The target is pyridoxamine 5'-phosphate oxidase from Nocardioides, possibly a single domain of it.

Target sequence: MSIPVDVADLPAAVAGFEQAFLLTTPRNGERAGRVKAVSVAPVVEGGRVRLPGPGRGTVLNVQDNPEATLLFAPTDPAAHSLLVDGRAEVDGDDVVLVATSAVLHRSHA

Starting nanobody, numbered sequentially along the chain: QVQLQESGGGLVQAGGSLRLSCAVSGITFSIHFMYWYRQAPGKQRELVAIIFSSGSAYYADSAKGRFTISRDNTKNTVYLQMDNLKPEDTAVYYCNAQDKRGAYWGQGTQVTVSS

Predicted starting complex, target first:
């Protein structure tokens, strides 16, 4: 079901995925509590994950609420997804996710 | 081309031991997570164990305390040591890996535990 992955294993874990999405959720405003998901091309830098140019809406969400999740979707639907939770920081047009935990997840089938 | 080849299965009496091996080629073995699954007749394939690139491991409840997953990066091989085997462990055992292109499976090795 949910299998914890040490942050030190993130570079290896990420290498198994083609597709990733950054999930951000504003705390304030009309869209408060609504998740925004955008496709990203993550660059893993140790326990940090750089997300080049994820878009202005995402940057605004991060500035409002730095709690974010990076979802890696498997190409095989029976394989595990990877979810990486962390705190996001804005760096110019980029977002940098500082990972705090990661799990492999698969449905109960 | 990625190839995974299991070996080490066979017939064993309850309480006995077996060591499965999976030889891996066509991927950068040292950076991959490696998985063991099993499938008993008429049942869904189920996860048995994972060995992470760091060498740490995860075990399904059915395997905890009896099975040990390990890897040898110099031989590109993952192992499953199975101790105190029970008839319920009878299944085809598969090794598995995943990368960007998809999931890779071996052909499987039969383990049969007699009562």
């Amino acid at each position: 079901m949910s299998i914890p992955v040490d942050v030190a294993d993130l570079p290896a874990a990420v290498a198994g995925f083609e597709q990733a999405f950054l999930l951000t959720t504003p705390r304030n405003g009309e869209r408060a509590g609504r998740v925004k998901a955008v496709s990203v091309a993550p660059v893993v830098e140790g326990g940090r994950v750089r997300l080049p140019g994820p878009g202005r809406g995402t940057v605004l969400n991060v500035q409002d609420n730095p709690e974010a999740t990076l979802l890696f979707a498997p190409t095989d639907p029976a394989a595990h997804s990877l979810l990486v939770d962390g705190r996001a920081e804005v760096d110019g047009d980029d977002v940098v996710l500082v990972a705090t935990s990661a799990v492999l997840h698969r449905s109960h089938a | 081309q990625v190839q995974l080849q299991e070996s080490g299965g066979g017939l064993v009496q309850a309480g006995g031991s077996l060591r499965l091996s999976c030889a891996v080629s066509g991927i950068t073995f040292s950076i991959h997570f490696m998985y063991w699954y099993r499938q008993a007749p008429g049942k869904q394939r189920e996860l048995v164990a994972i060995i992470f690139s760091s060498g740490s491991a995860y075990y399904a409840d059915s395997a905890k305390g009896r099975f040990t997953i390990s890897r040898d990066n110099t031989k590109n091989t993952v192992y499953l040591q199975m101790d105190n085997l029970k008839p319920e462990d009878t299944a085809v055992y598969y090794c598995n890996a995943q990368d960007k292109r998809g999931a890779y499976w071996g052909q499987g090795t039969q383990v049969t535990v007699s009562s």

All structures and binding effects described here are computed predictions rather than measurements.

The first trial combines F33W and Y35R, and scoring suggests much poorer binding. In the starting nanobody, F33 in CDR1 rests against the target's D9, A12, A13 and L104, while Y35 grazes H80 and L104. Extra bulk or a new charge may suit this largely nonpolar patch badly, but the variant has no reliable pose to check.

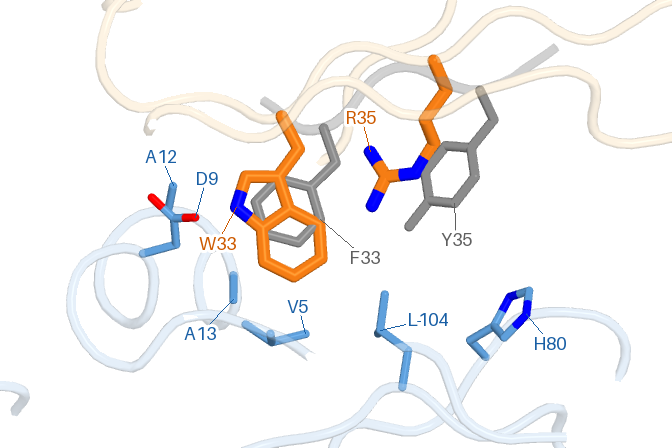
F33W and Y35R near target D9, A12, A13, H80 and L104, with old side chains gray, new ones orange and target residues blue. Only one of the repeated predictions is pictured each time, with dashes for its possible hydrogen bonds; the discussion ignores those that don't recur across predictions.

For F33W, F52L and Y58F together, predicted binding is far lower. In CDR2, F52 brushes the target's I3, P4, V5, D9 and L104, and Y58 leans on I3. Again no dependable complex emerges. Both trials share W33, which makes it a suspect, though it is never tested alone.

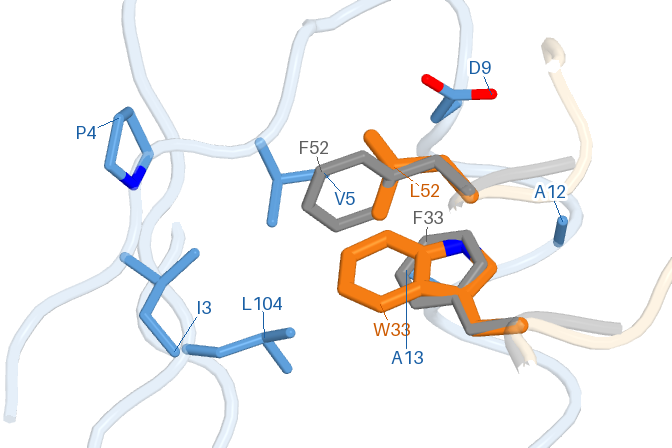
F33W and F52L overlaid on the earlier pose, near target I3, V5, D9 and L104.

The thing to know about I31T, D99G and K100N is that they are predicted to weaken the interaction sharply. K100 in CDR3 lies against the target's F17 and E18, while I31 and D99 make only glancing contacts. Losing a long, positive side chain beside a glutamate could matter, but the variant's placement is too uncertain to tell.

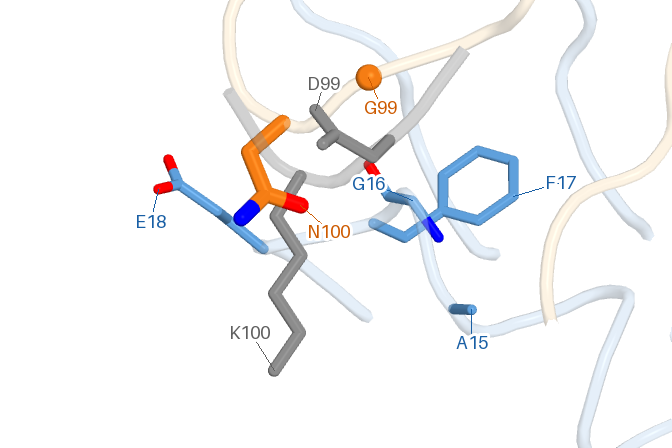
K100N and D99G near target G16, F17 and E18.

Looking at G102T, the computed verdict is strongly unfavorable. This CDR3 glycine only skims the target's T75, and the variant finds no convincing pose. The contacts do not explain so large a drop.

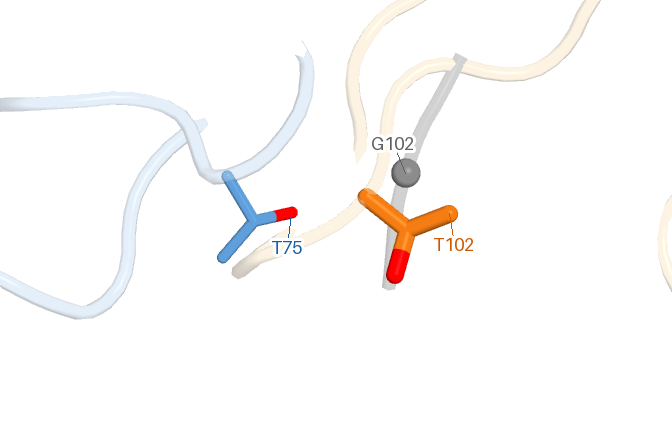
G102T beside target T75.

Scoring A103E suggests better binding. The CDR3 alanine sat against the target's D76, whereas the glutamate contacts A79 and forms a salt bridge with R106. That pairing plausibly outweighs the repulsion from nearby D76. The binder's Y37 also gains a hydrogen bond to target H80, although S53 loses one to D9. This variant becomes the current lead.

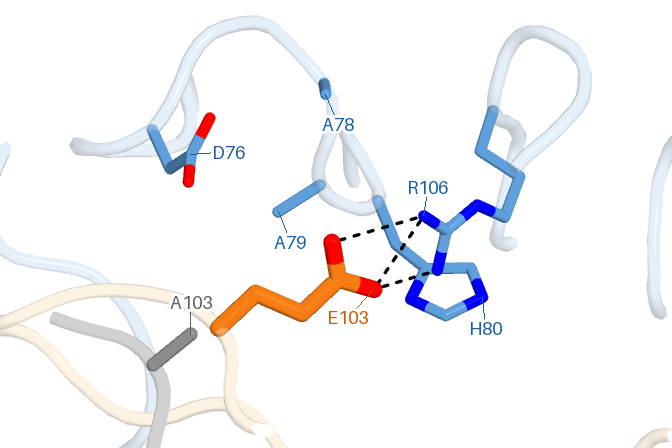
A103E among target D76, A79 and R106.

For F29S, predicted binding is lower. Neither side chain holds a steady contact with the target, yet the binder's F33 slips off target V5 and A12 toward G16, and S54 loses its hydrogen bond to D9. The phenylalanine may support the shape of CDR1 from behind.

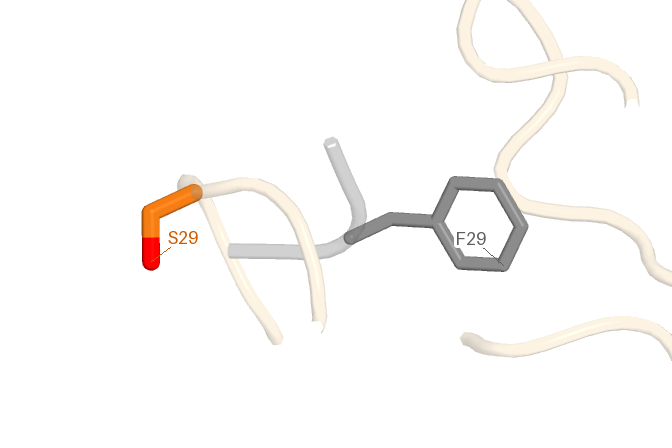
F29S, with the old binder overlaid on the new pose and no target residue close enough to draw.

Y35F, F52L and G102T together are expected to leave the interaction about where it was. F35 keeps the target's H80 but loses L104, and L52 touches D9 as the phenylalanine did. T102 now hydrogen-bonds to target D76, while S54 gives up its bond to D9. Gains and losses may cancel, and the current lead stays.

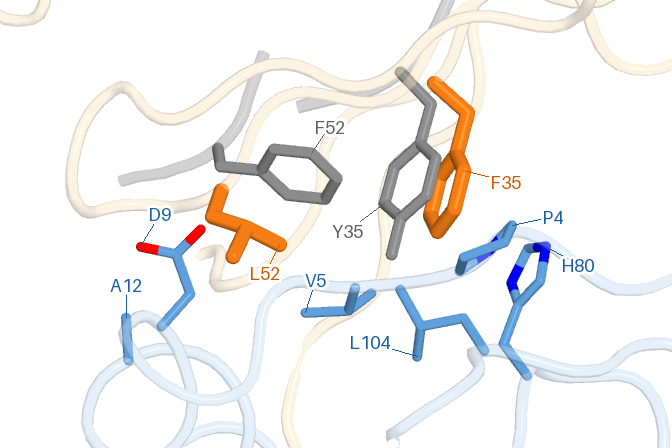
F52L and Y35F near target D9, H80 and L104.

Looking at I31V, S54K and Q98G, the modelled verdict is heavily unfavorable, with no trustworthy pose. I31 is peripheral, but S54 hydrogen-bonds to the target's D9. Q98 in CDR3 nestles against target A79 and H80, bonding to both the backbone and side chain of H80. Glycine can do none of this, making it a plausible culprit.

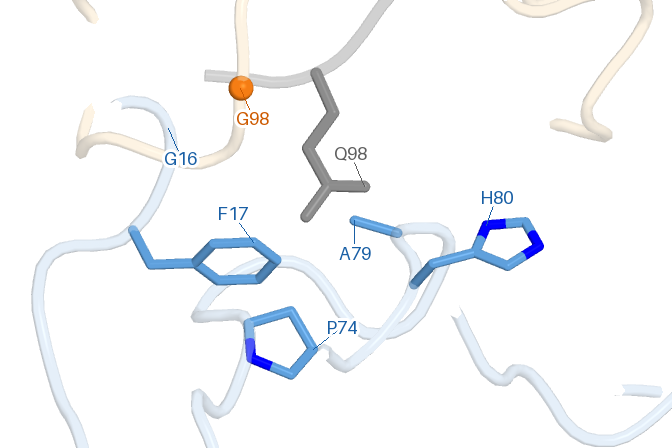
Q98G near target P74, A79 and H80.

Scoring S53K with S56I suggests improved binding. Both CDR2 serines only grazed the target around D9. K53 makes no lasting contact, while I56 settles against D9, perhaps by offering more surface to pack with. The binder's H32 gains a hydrogen bond to the target's A15 backbone, and F33 trades V5, A12 and L104 for G16. Neither mutation can take sole credit, and both enter the current lead.

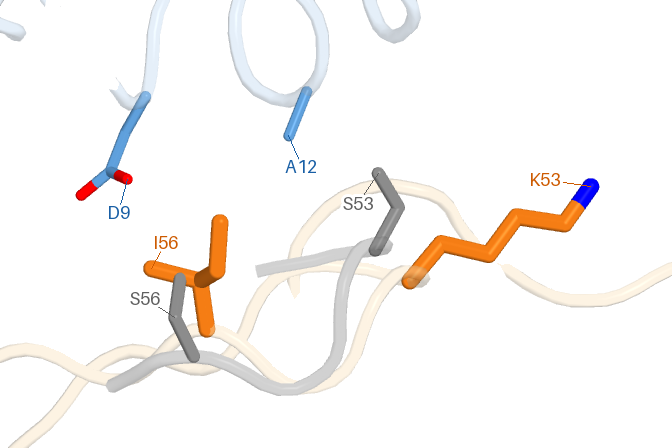
S56I and S53K near target D9 and A12, with the old binder overlaid on the new pose.

For Y35R, F52V and S54D, computed binding is much lower. In the current lead, Y35 hydrogen-bonds to the target's H80, and F52 covers V5, A12, A13 and L104. Valine would cover less of that nonpolar surface, and the other mutations add charges. Without a reliable pose, these remain guesses.

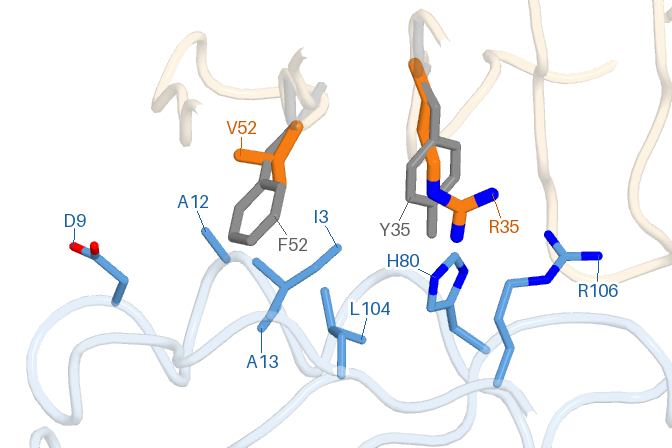
F52V and Y35R overlaid on the earlier pose, near target A12, A13, H80 and L104.

Y35D, F52Y and Y58I are predicted to weaken the interaction severely, again leaving no credible pose. Y58 has been lying on the target's I3 and V5 while hydrogen-bonding to D9 and the D6 backbone, bonds an isoleucine side chain cannot make. The other mutations bring a charge beside H80 and a hydroxyl to a nonpolar patch.

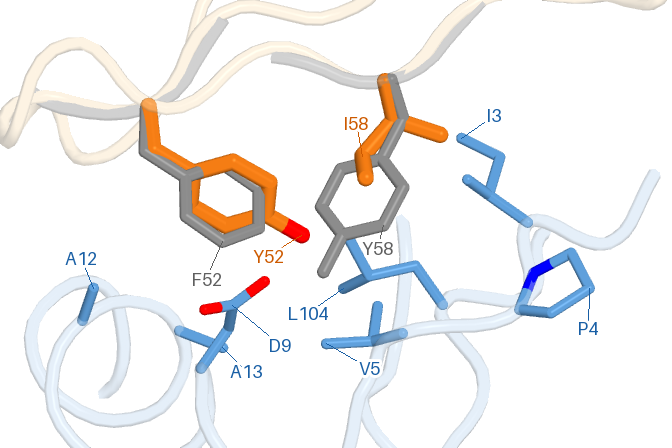
F52Y and Y58I overlaid on the earlier pose, near target I3, V5, D9 and L104.

Looking at Y35M with Y58G, the predicted verdict is strongly unfavorable. M35 still touches the target's H80 but forms no hydrogen bond, and G58 loses all the tyrosine's steady contacts. The binder's H32 and F33 also lose contacts on the target helix. Removing Y58 seems the likelier cause, since it strips away more.

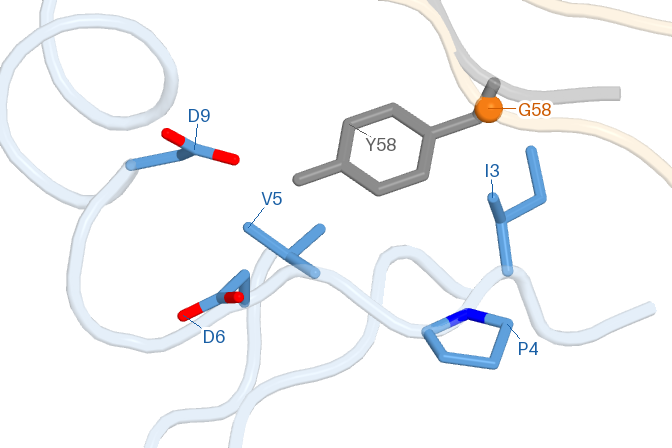
Y58G near target I3, V5, D6 and D9.

Scoring Y35F, I50L and G102T suggests stronger binding. F35 gives up the hydrogen bond to the target's H80 but packs against both H80 and I3, and L50 in CDR2 keeps its contact with I3. T102 hydrogen-bonds to target D76, and neighboring R101 gains backbone-to-backbone bonds with T75 and D76. Fastening CDR3 to this loop may outweigh F52 losing target V5 and L104. All three mutations join the current lead. G102T fared badly alone in the starting design, so its effect appears to depend on context.

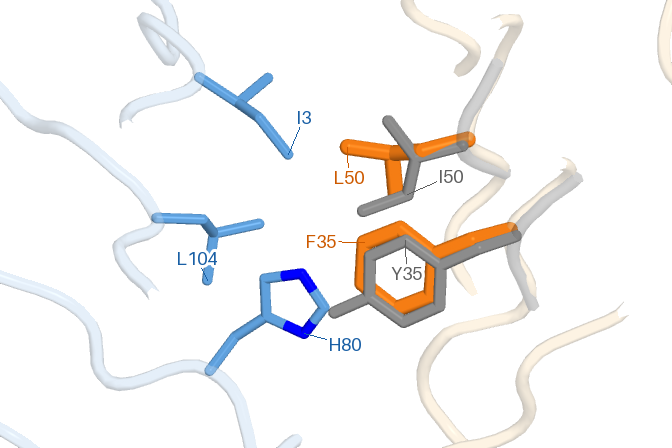
Y35F and I50L near target I3, H80 and L104.

For N96S with Q98D, predicted binding is far lower. S96 loses a faint contact with the target's H80. D98 keeps both hydrogen bonds to H80 but no longer packs against it, and the binder's Y37 loses its own bond there. A shorter, charged side chain may fit this site poorly even when the hydrogen bonds survive.

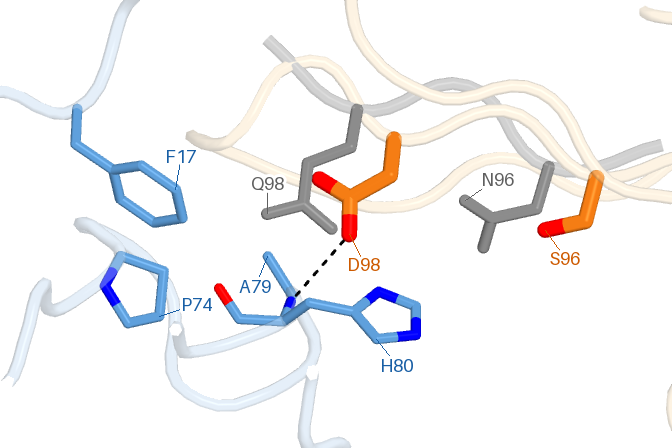
Q98D and N96S near target A79 and H80.

The thing to know about F52I with Q98W is that the pair greatly weakens the modelled interaction. I52 keeps the target's A12 but loses A13. W98 spreads over target G16, F17, P74 and A79 while abandoning H80, and the binder's Y37 lets go of H80 too. Broader packing apparently does not make up for these losses.

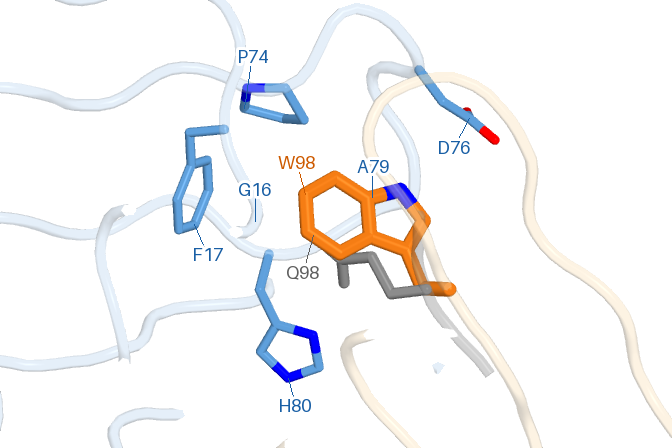
Q98W among target G16, F17, P74, A79 and H80.

Looking at H32P with F35Y, the computed verdict is unfavorable. Y35 restores a hydrogen bond to the target's H80 and keeps its packing. In CDR1, P32 retains target G16 but loses A15, including the hydrogen bond to its backbone. Proline cannot donate such a bond and restricts the loop, so it is the more plausible cause.

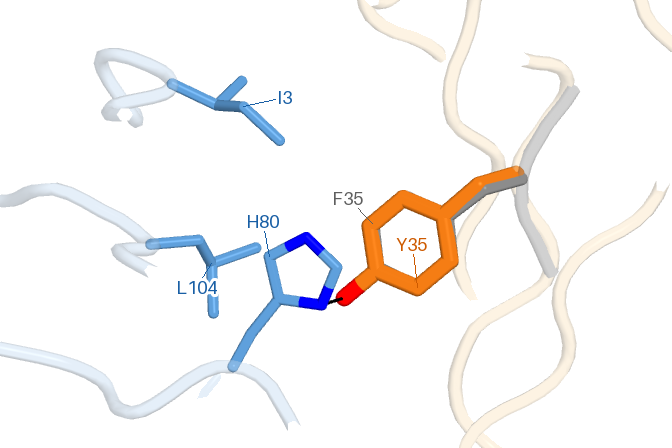
F35Y near target I3, H80 and L104.

Scoring H32S suggests essentially unchanged binding, and the current lead stays. Serine hydrogen-bonds to the target's backbone at G16 instead of A15 and still touches G16, although the binder's K100 loses that contact. A small donor seems able to stand in for histidine.

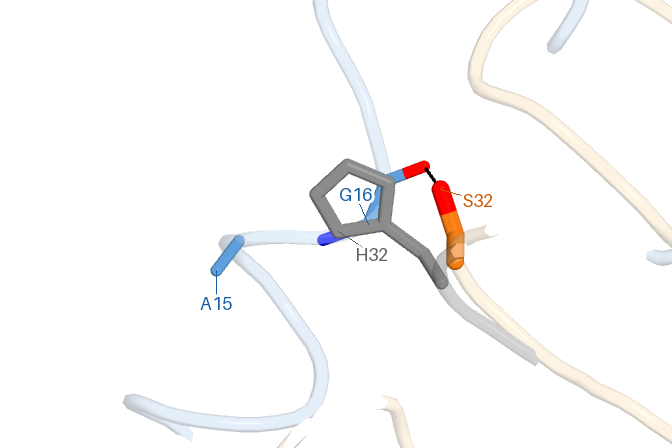
H32S beside target A15 and G16.

For F35D, T102K and E103V, predicted binding is lower. V103 contacts the target's D76 and A79 but loses the salt bridge to R106. D35 picks up that bridge and a hydrogen bond to H80, at the cost of its packing on I3 and H80. K102 only brushes D76, and Y37 shifts from H80 to R106. The relocated salt bridge seems not to repay what is lost.

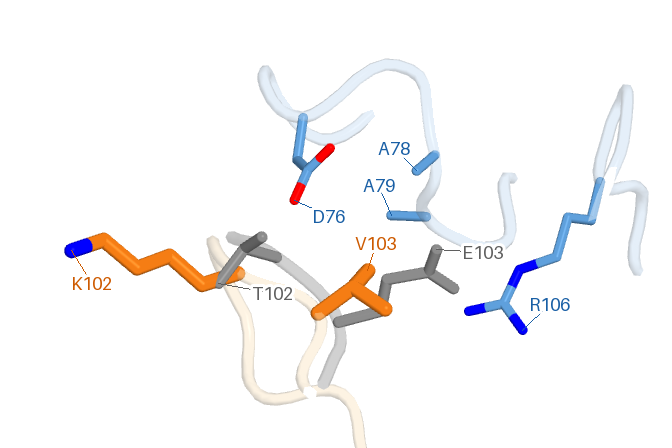
E103V and T102K near target D76, A79 and R106.

I56K is predicted to weaken the interaction. Lysine keeps the contact with the target's D9 and adds a salt bridge, so the contacts alone do not explain the result. An exposed ion pair may gain too little to cover the cost of shedding water and ordering a flexible side chain.

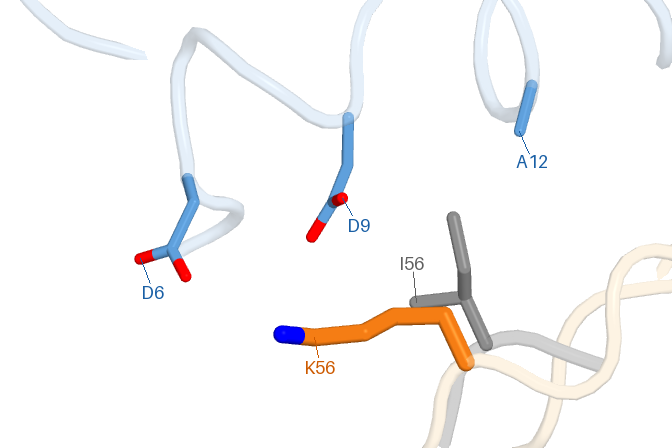
I56K near target D6, D9 and A12.

The best design overall carries Y35F, I50L, S53K, S56I, G102T and A103E. It is predicted to bind far better than the starting nanobody, with a confidently modelled interface.

Final sequence: QVQLQESGGGLVQAGGSLRLSCAVSGITFSIHFMFWYRQAPGKQRELVALIFKSGIAYYADSAKGRFTISRDNTKNTVYLQMDNLKPEDTAVYYCNAQDKRTEYWGQGTQVTVSS

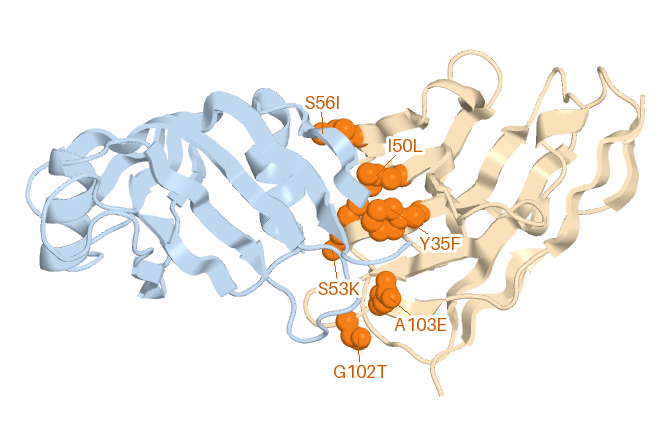
The final complex, with the target pale blue, the binder pale orange and side chains that differ from the start as orange spheres.

Against this target, the predictions favor nonpolar packing held in place by well-positioned polar contacts. The binder's F35, L47 and L50 gather around target I3, while aromatic F33 and F52 cover the helix and its surroundings from A12 to F17. Y58 supplies both a ring for target V5 and hydrogen bonds to D6 and D9. Position 56 does better with isoleucine than lysine, and position 32 accepts histidine or serine as a partner for the target's backbone.

In CDR3, the models favor glutamine at 98, which holds target H80 together with framework Y37, and glutamate at 103 to pair with target R106. Threonine at 102 suits target D76 in the later designs, while K100 and R101 meet E18.

The predictions argue against replacing the binder's F29, although it makes no steady contact, and against adding a charge simply because an opposite one is near. Every variant that replaced Q98 or Y58, put tryptophan at 33 or placed a charge at 35 also fared worse, though each carried other mutations, so those warnings are less certain.